Engineer: The target is a diguanylate cyclase from Vibrionaceae, possibly one domain of it: MEDKIIRSIVEITGQRNSVSLGHCLVATLVEMMPIKSVELTHYISTTSMVVAKVSKDAQNDEYEWVYDLPVKEFESHDHQTATVTSQQVGPREYICTYPIPICDDSSAELVVTLSRRPDKYDLLIHGLAKIYRNYLIILHESERDKLTGLLNRKTLEERLSYCFEVVHRPQDEINAWVAIIDLDHFKAINDTYGHMIGDEVLLLFAQQMQNFFTDQEQLFRFGGEEFVVLLPQQDKQACYNRLDSFRRHIESFRFPQVANLTFSCGVCGITRNEYLPTILDHADSALYNAKENGRNQICCYEGDYANRNSNPDDDVELF

The starting design is a 65-residue minibinder: SEIIKKFEESATNLEGFQEALEKLLKEIEKAKDSEDYEEYKPDAEELFEVAVEALEKLVEKLKKS

Co-folded model of the target and the binder:
């Protein structure tokens, strides 16, 4: 028993990103106790996302991971003071809810369905949940860009790589997008005003991203002056309209001490048949075209379904 | 216990935490064959409390920097 606990803590605290950490917690619970199902949900602001879910098939006694994980709106609820609950819902069925407070506007919830009385397993579940919480905070600090508070480049690559390996659906229509944003003439701002002012511009730009985009979008600092937005659950026109509205907002936004700032943007759809580095390369090619066409604009790679005889860089469509 | 105390002394950063856990695991695996193991073995509550507390200290260090 004690060796299994130590091994579980080693495995949990060996995870390198928050997505794989959530899966590791759920897998650990399944291995250590008589689970019918486990669901781990994150709550951020007014949005909830199921991070990991597994259930036991009653017919073949094997565990099936659920990969179609919804993102939902919910009314804000303070999980900081919530308590553990348990409810017997059948002769051998107990539903236990373990709230996991993380920070002021972020929490998680672990829902465990057991085939036996939960009192025997409360110590294990509670202990592993505390290990998960504390390590998630450590990972979260390592996942963020220190200047902007946005997700860092490492996190984008790891998160997308993990999702590609784990959550791959056979019927993908393009309803999710990667947008690479580059601030126009940012080097000139640093050269003219010094890099304390340049850092202030980056900070304010990131704050405008956080104010404009919702919790459904994921926001990254990809490089010195490069940012990424992941836009789920929308079609091409909605994606363009949202990014173009942001572009106009930034164009009109007054940055202290500098002239008007604009950005160029390259967009690529996420498809099941594309490898992750290819998707990023395509978005980067679209960004290059946006810059070559005069900056302060958005180009989408997908709009270039034209004949393969055309140059790859010329496959970019202007919106 | 003495095993737990050695863990606490070693787990002062994230790399040290992982190394201390591996060492603790090896010591428990060796001790399982001893006649006195049931008397000296750490219980589950103690293991979780120590590991949770070590991680909490690391969280505090990260927030200070």
């Amino acid at each position: 028993m004690e060796d299994k606990i130590i091994r579980s803590i080693v495995e949990i605290t060996g995870q390198r990103n928050s997505v794989s950490l959530g899966h590791c917690l759920v897998a650990t619970l399944v291995e250590m106790m008589p689970i019918k199902s486990v669901e781990l949900t994150h709550y951020i602001s007014t949005t909830s996302m199921v991070v990991a879910k597994v259930s036991k098939d009653a017919q073949n006694d094997e565990y099936e991971w659920v990969y179609d994980l919804p993102v939902k709106e919910f009314e804000s609820h303070d999980h900081q003071t919530a308590t553990v609950t348990s409810q017997q819902v059948g002769p051998r069925e107990y539903i236990c809810t373990y709230p996991i407070p993380i920070c002021d506007d972020s929490s998680a919830e672990l829902v465990v369905t057991l085939s036996r009385r939960p009192d025997k397993y409360d110590l294990l579940i509670h202990g592993l949940a505390k290990i998960y919480r504390n390590y998630l905070i450590i990972l979260h600090e390592s996942e963020r860009d220190k200047l902007t508070g946005l997700l860092n480049r490492k996190t984008l690559e790891e998160r997308l790589s993990y999702c590609f390996e784990v959550v791959h659906r056979p019927q993908d229509e393009i309803n999710a997008w990667v947008a690479i944003i580059d601030l126009d003439h940012f080097k000139a701002i640093n050269d003219t005003y010094g890099h304390m002012i340049g850092d202030e511009v980056l900070l304010l730009f990131a704050q405008q991203m956080q104010n404009f985009f919702t919790d459904q979008e994921q926001l990254f600092r990809f490089g010195g002056e490069e940012f990424v937005v992941l836009l789920p659950q929308q079609d091409k026109q909605a994606c363009y309209n949202r990014l173009d509205s942001f572009r106009r907002h930034i164009e009109s936004f007054r940055f202290p001490q500098v002239a008007n700032l604009t950005f160029s943007c390259g967009v690529c759809g996420i498809t099941r048949n594309e490898y992750l580095p290819t998707i990023l390369d395509h978005a980067d090619s679209a960004l290059y075209n946006a810059k070559e066409n005069g900056r302060n604009q958005i180009c989408c790679y997908e709009g270039d379904y034209a004949n393969r005889n055309s140059n790859p860089d010329d496959d970019v469509e202007l919106f | 216990s003495e095993i737990i105390k050695k863990f606490e002394e070693s787990a002062t950063n994230l790399e040290g935490f992982q190394e201390a856990l591996e060492k603790l695991l090896k010591e428990i695996e060796k001790a399982k064959d001893s006649e006195d193991y049931e008397e000296y073995k750490p219980d589950a509550e103690e293991l979780f409390e120590v590991a949770v507390e070590a991680l909490e200290k690391l969280v505090e260090k990260l927030k200070k920097s």

Where does it sit?

Analyst: On a helical, largely hydrophobic surface. The binder's helix 2 lies mainly along the target stretch from E2 to T13, while its helix 3 follows the target from L123 to I138. Everything here is computational: the structures and outcomes come from prediction, not from an assay. Each variant carries swaps in the binder and is compared with the reference, the best design so far.

Engineer: What happens with L21Y in helix 2 and P42Y in the loop after it?

Analyst: That variant is predicted to bind far worse. L21 rests against the target's I6, I9 and V10, and P42 just grazes its E2. The variant cannot be placed reliably, so its contacts are unknown. Tyrosine may be too bulky at 21, but either swap could be responsible. The start remains the reference.

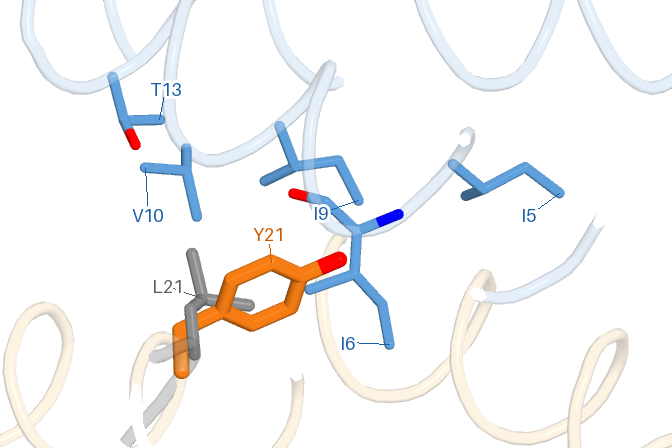
L21Y, with the variant laid onto the earlier design's pose near target I6, I9 and V10; the old side chain is gray, the new one orange and the target's residues blue. In every panel, a dashed line is a polar contact in that particular model; the description keeps to bonds found in a majority of the models.

Engineer: And K63R, near the end of helix 3?

Analyst: Predicted affinity is higher. K63 has no consistent partner, whereas R63 brushes the target's I137 and E141. Arginine's longer reach may bring the positive charge closer to that glutamate, though the contact is light. This variant becomes the reference.

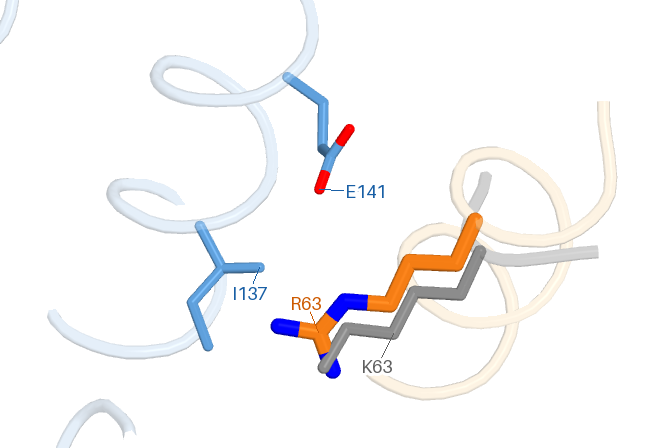
K63R beside target I137 and E141.

Engineer: How does L25E in helix 2 fare?

Analyst: It ranks far lower and is dropped. L25 lies against the target's D3, I6 and R7. Glutamate keeps I6 and forms a salt bridge with R7, but loses D3. The binder also gives up Y37's hydrogen bond to target E2 and L47's contact with target I5. A charge pair seems a poor trade for leucine's nonpolar surface, especially near the acidic D3.

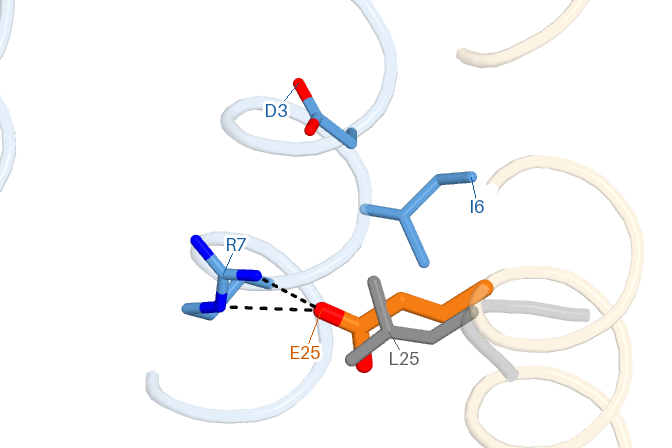
L25E with target D3, I6 and R7.

Engineer: What about I28A, a turn further along?

Analyst: The predicted effect is negative. I28 sits against the target's E2 and I6, while alanine only skims D3 and I6. The binder's Y37 and L47 both lose their hold on target E2, although its F48 picks up target L123. A methyl group probably leaves this spot underfilled, and I28 stays.

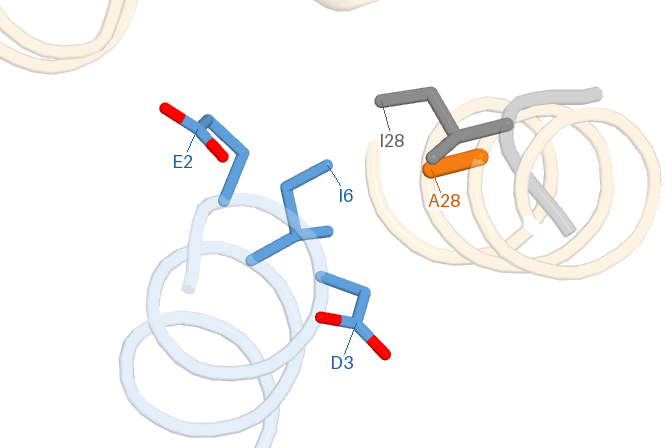
I28A near target E2, D3 and I6.

Engineer: Suppose helix 3 takes F48L and V59I together.

Analyst: The pair is predicted to bind more weakly. F48 spans the target's I5, I9, L124, G127 and L128, and leucine no longer reaches I9 or L128. I59 adds target N134 to valine's I137 and I138, but the binder's L47 and L58 lose target I5 and I138 respectively. I suspect the missing ring, though this variant cannot separate the swaps. Neither is kept.

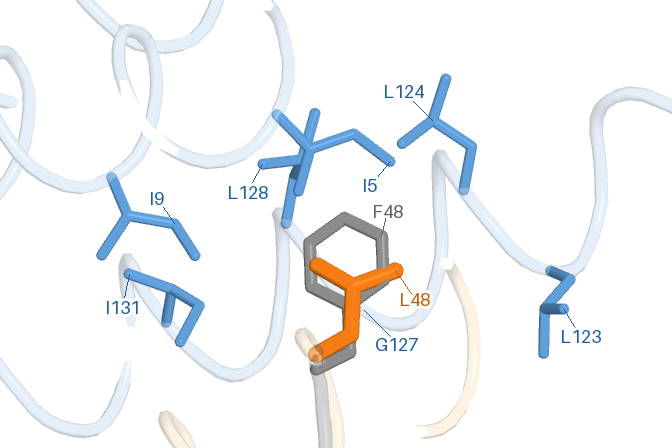
F48L among target I5, I9, L124, G127 and L128.

Engineer: Does E45T, early in helix 3, change anything?

Analyst: Predicted affinity is essentially unchanged, so the reference stands. E45 leans on the target's L123, and the shorter threonine hardly reaches it. Neither that contact nor the charge appears to matter much.

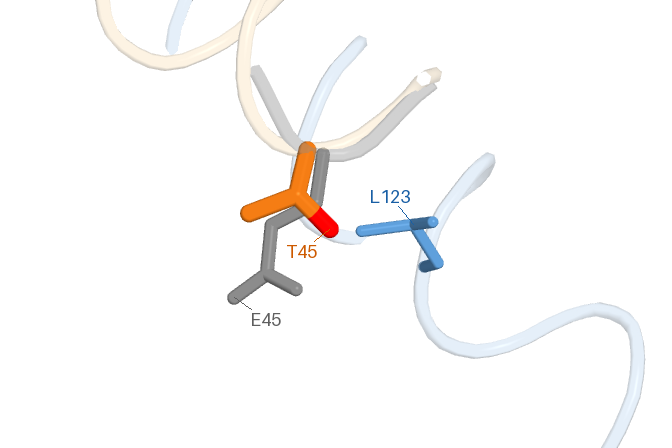
E45T next to target L123.

Engineer: How about F17W in helix 2 with A51P in helix 3?

Analyst: The predicted effect is strongly negative, and both are discarded. F17 covers the target's I9 and T13, and A51 lightly meets its I9 and I131. No trustworthy arrangement emerges for the variant. Tryptophan could crowd the interface, and proline, lacking a backbone NH, could disrupt the helix; their effects cannot be told apart.

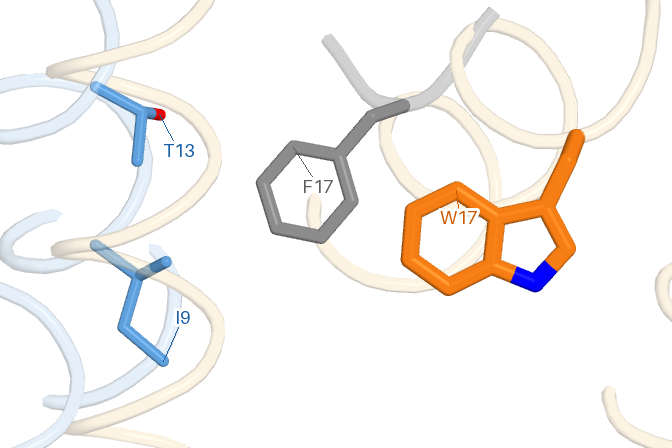
F17W near target I9 and T13, with the variant laid onto the earlier design's pose.

Engineer: What do A44V and V59I, toward opposite ends of helix 3, do?

Analyst: This variant is predicted to bind more tightly. Where alanine only grazes the target's I5 and L123, valine settles against both. I59 again adds target N134 to I137 and I138. The binder's P42 gains target E2, while its L47 loses E2 and I5. Slightly larger nonpolar side chains plausibly fill gaps, though neither swap can take the credit alone. Both join R63 in the reference.

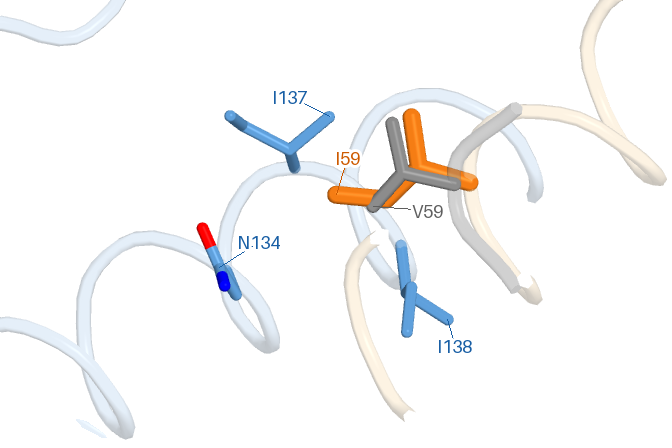
V59I against target N134, I137 and I138.

Engineer: And F48L by itself on that reference?

Analyst: Predicted affinity is much lower, so F48 stays. Here the ring touches the target's I5, I9, L124, G127, L128 and I131. Leucine holds only I5, L124 and G127, and the binder's V44 loses target L123. Glycine has no side chain, so G127 probably leaves a hollow that a flat ring fills while bridging both target helices.

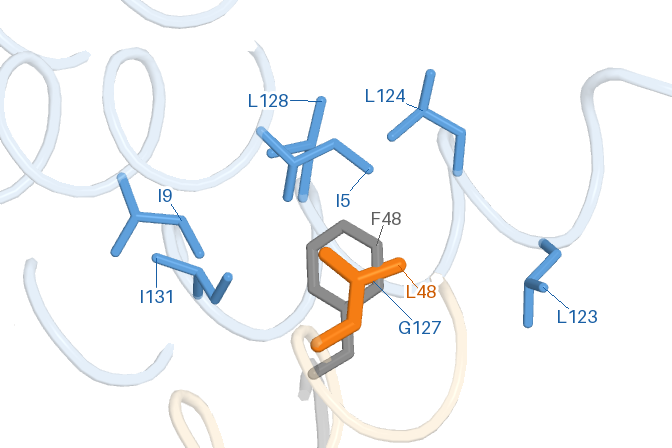
F48L with target I5, I9, L124, G127, L128 and I131.

Engineer: How does L25E do with V44 and I59 present?

Analyst: It is predicted to bind worse and is not adopted. Leucine's packing with the target's D3, I6 and R7 gives way to a salt bridge with R7 alone. The binder's L21 gains target I6, but its E29 loses its own bridge to R7, so one charge pair merely replaces another.

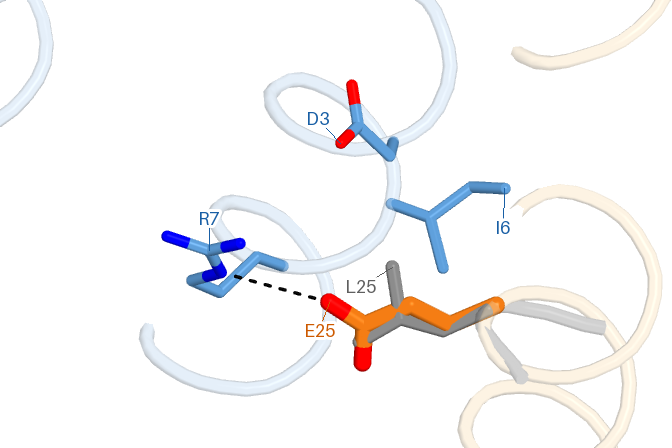
L25E beside target D3, I6 and R7.

Engineer: What about L58I, late in helix 3?

Analyst: That ranks higher and becomes the reference. Both side chains contact the target's I138, and the binder's distant K41 gains target E2. Isoleucine branches closer to the backbone and may seat the helix differently, but the contacts do not really explain the gain.

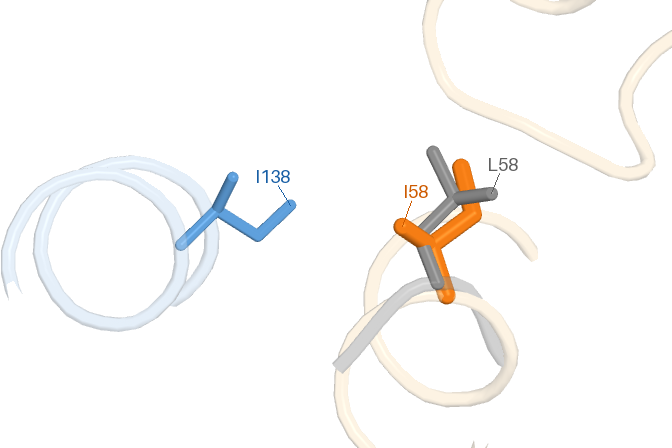
L58I against target I138.

Engineer: With I58 in place, what does F48L do?

Analyst: The variant is predicted to bind more weakly, and the reference is retained. Of the ring's partners on the target, leucine keeps L124 and G127 but loses I5, I9, L128 and I131. The binder's V44 again loses target L123. Leucine looks too small to link the two helices fully.

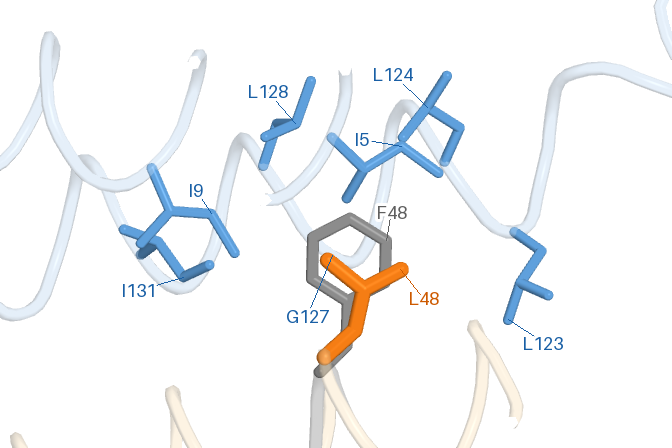
F48L amid target I5, I9, L124, G127, L128 and I131.

Engineer: And L25E on this same reference?

Analyst: Predicted affinity falls a long way, so L25 remains. Glutamate touches the target's I6 and R7 and bridges to R7, but leaves D3. The binder's L47 gains target E2, while E29's bridge to R7 and Y37's hydrogen bond to E2 disappear. Even with I6 still in contact, an acid seems to suit this position poorly.

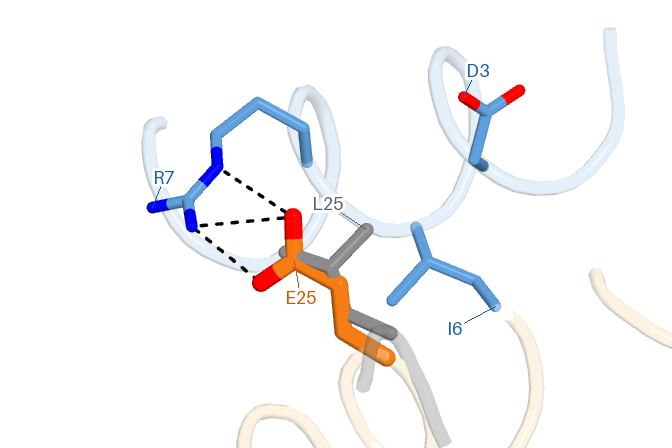
L25E near target D3, I6 and R7.

Engineer: How does Q18H in helix 2 compare?

Analyst: It ranks about level, and Q18 is kept. Glutamine hydrogen-bonds to both the backbone and side chain of the target's T13. Histidine preserves the backbone bond and rests its ring against T13, which may make up for the other.

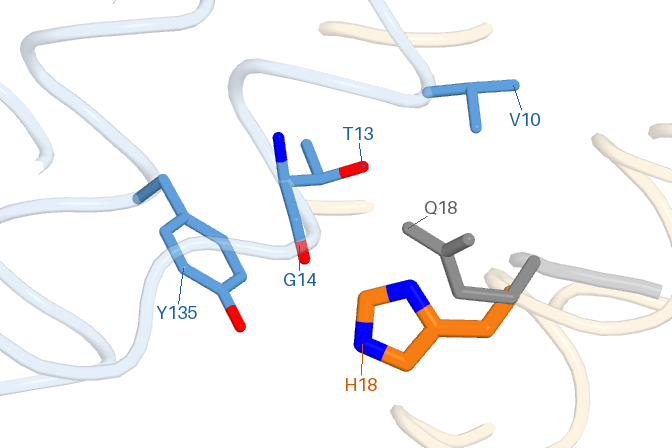
Q18H with target V10, T13, G14 and Y135.

Engineer: What if L25E comes with L47I in helix 3?

Analyst: The predicted effect is negative, and neither carries forward. E25 keeps the target's I6 and bridges to R7 but loses D3. I47 adds target E2 to leucine's contact with I6. Meanwhile the binder's I28 loses target D3, and its Y37 and P42 lose E2. That resembles L25E alone, leaving the contribution of L47I uncertain.

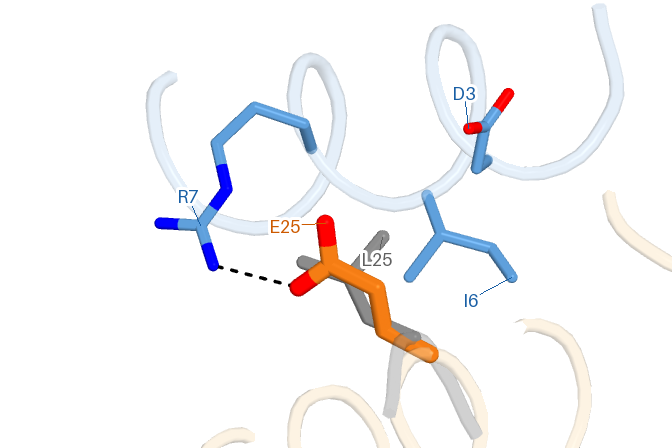
L25E alongside target D3, I6 and R7.

Engineer: And K32M, late in helix 2, with L62M in helix 3?

Analyst: The variant is predicted to bind much worse and is set aside. K32 forms a salt bridge with the target's D3. In the variant the binder sits differently, with M32 against target Y121 and L124 and making a backbone hydrogen bond to K120. M62 adds target S142 to leucine's I138 and E141. The binder's Q18 and Y37 find target Y135 and K120 respectively, but its F17 loses target I9 and T13, and its L21 loses V10. Removing the salt bridge may free the binder to slide, though L62M could contribute.

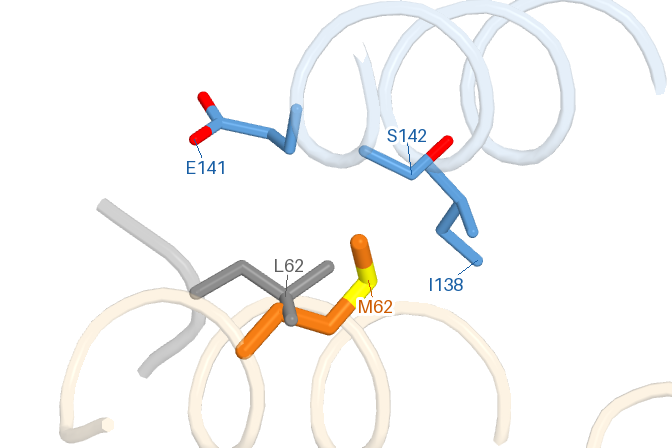
L62M beside target I138, E141 and S142.

Engineer: What about L21H and L25M, both in helix 2?

Analyst: Together they rank far lower, leaving the reference as it is. L21 contacts the target's I9 and V10, and histidine trades V10 for T13. M25 holds none of leucine's contacts with target D3, I6 and R7. The binder's I28, E29 and P42 also lose target D3, R7 and E2 respectively. A polar ring and a flexible chain may loosen this helix's fit, but neither swap is isolated.

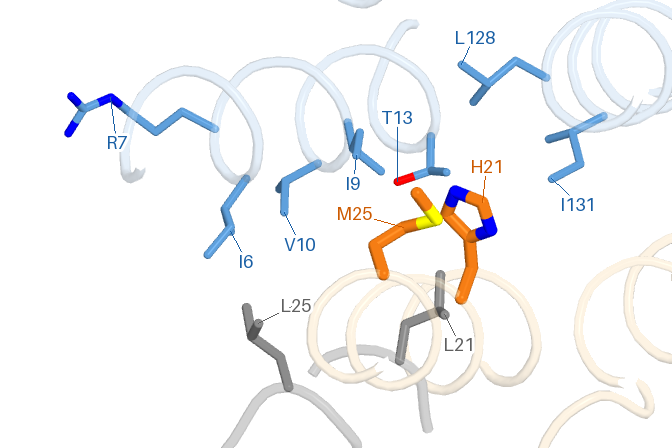
L21H and L25M near target I6, R7, I9, V10 and T13.

Engineer: Which design comes out best overall?

Analyst: The one carrying A44V, L58I, V59I and K63R, all in helix 3. It is predicted to bind far better than the start, with a confidently modelled interface in which R63 forms a salt bridge with the target's E141. Its sequence is: SEIIKKFEESATNLEGFQEALEKLLKEIEKAKDSEDYEEYKPDVEELFEVAVEALEKIIEKLRKS

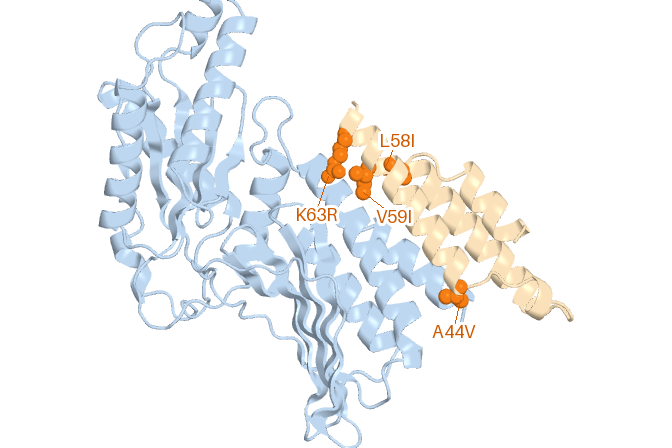
The whole final complex, with the target pale blue, the binder pale orange and the side chains that differ from the start as orange spheres.

Engineer: So what does this target want from a binder?

Analyst: The predictions favor a closely fitted hydrophobic face with charge pairs at its edges. The clearest preferences are phenylalanine at binder position 48, bridging the target's helices over G127, and leucine at 25, against target I6 and R7. Position 28 does better with isoleucine than alanine. Valine at 44 and isoleucine at 59 are favored as a pair, as is isoleucine at 58 by itself, against target I138.

At the edges, the predictions favor arginine at 63, facing target E141, while the binder's E29, K32 and K41 pair with target R7, D3 and E2. Position 18 tolerates histidine, and 45 tolerates threonine.

They argue against shrinking 28 or 48 and against glutamate at 25, despite its salt bridge. Keeping F17, L21, K32 and A51 also looks prudent, and helix 3 is an unlikely place for proline, though that evidence comes only from paired swaps.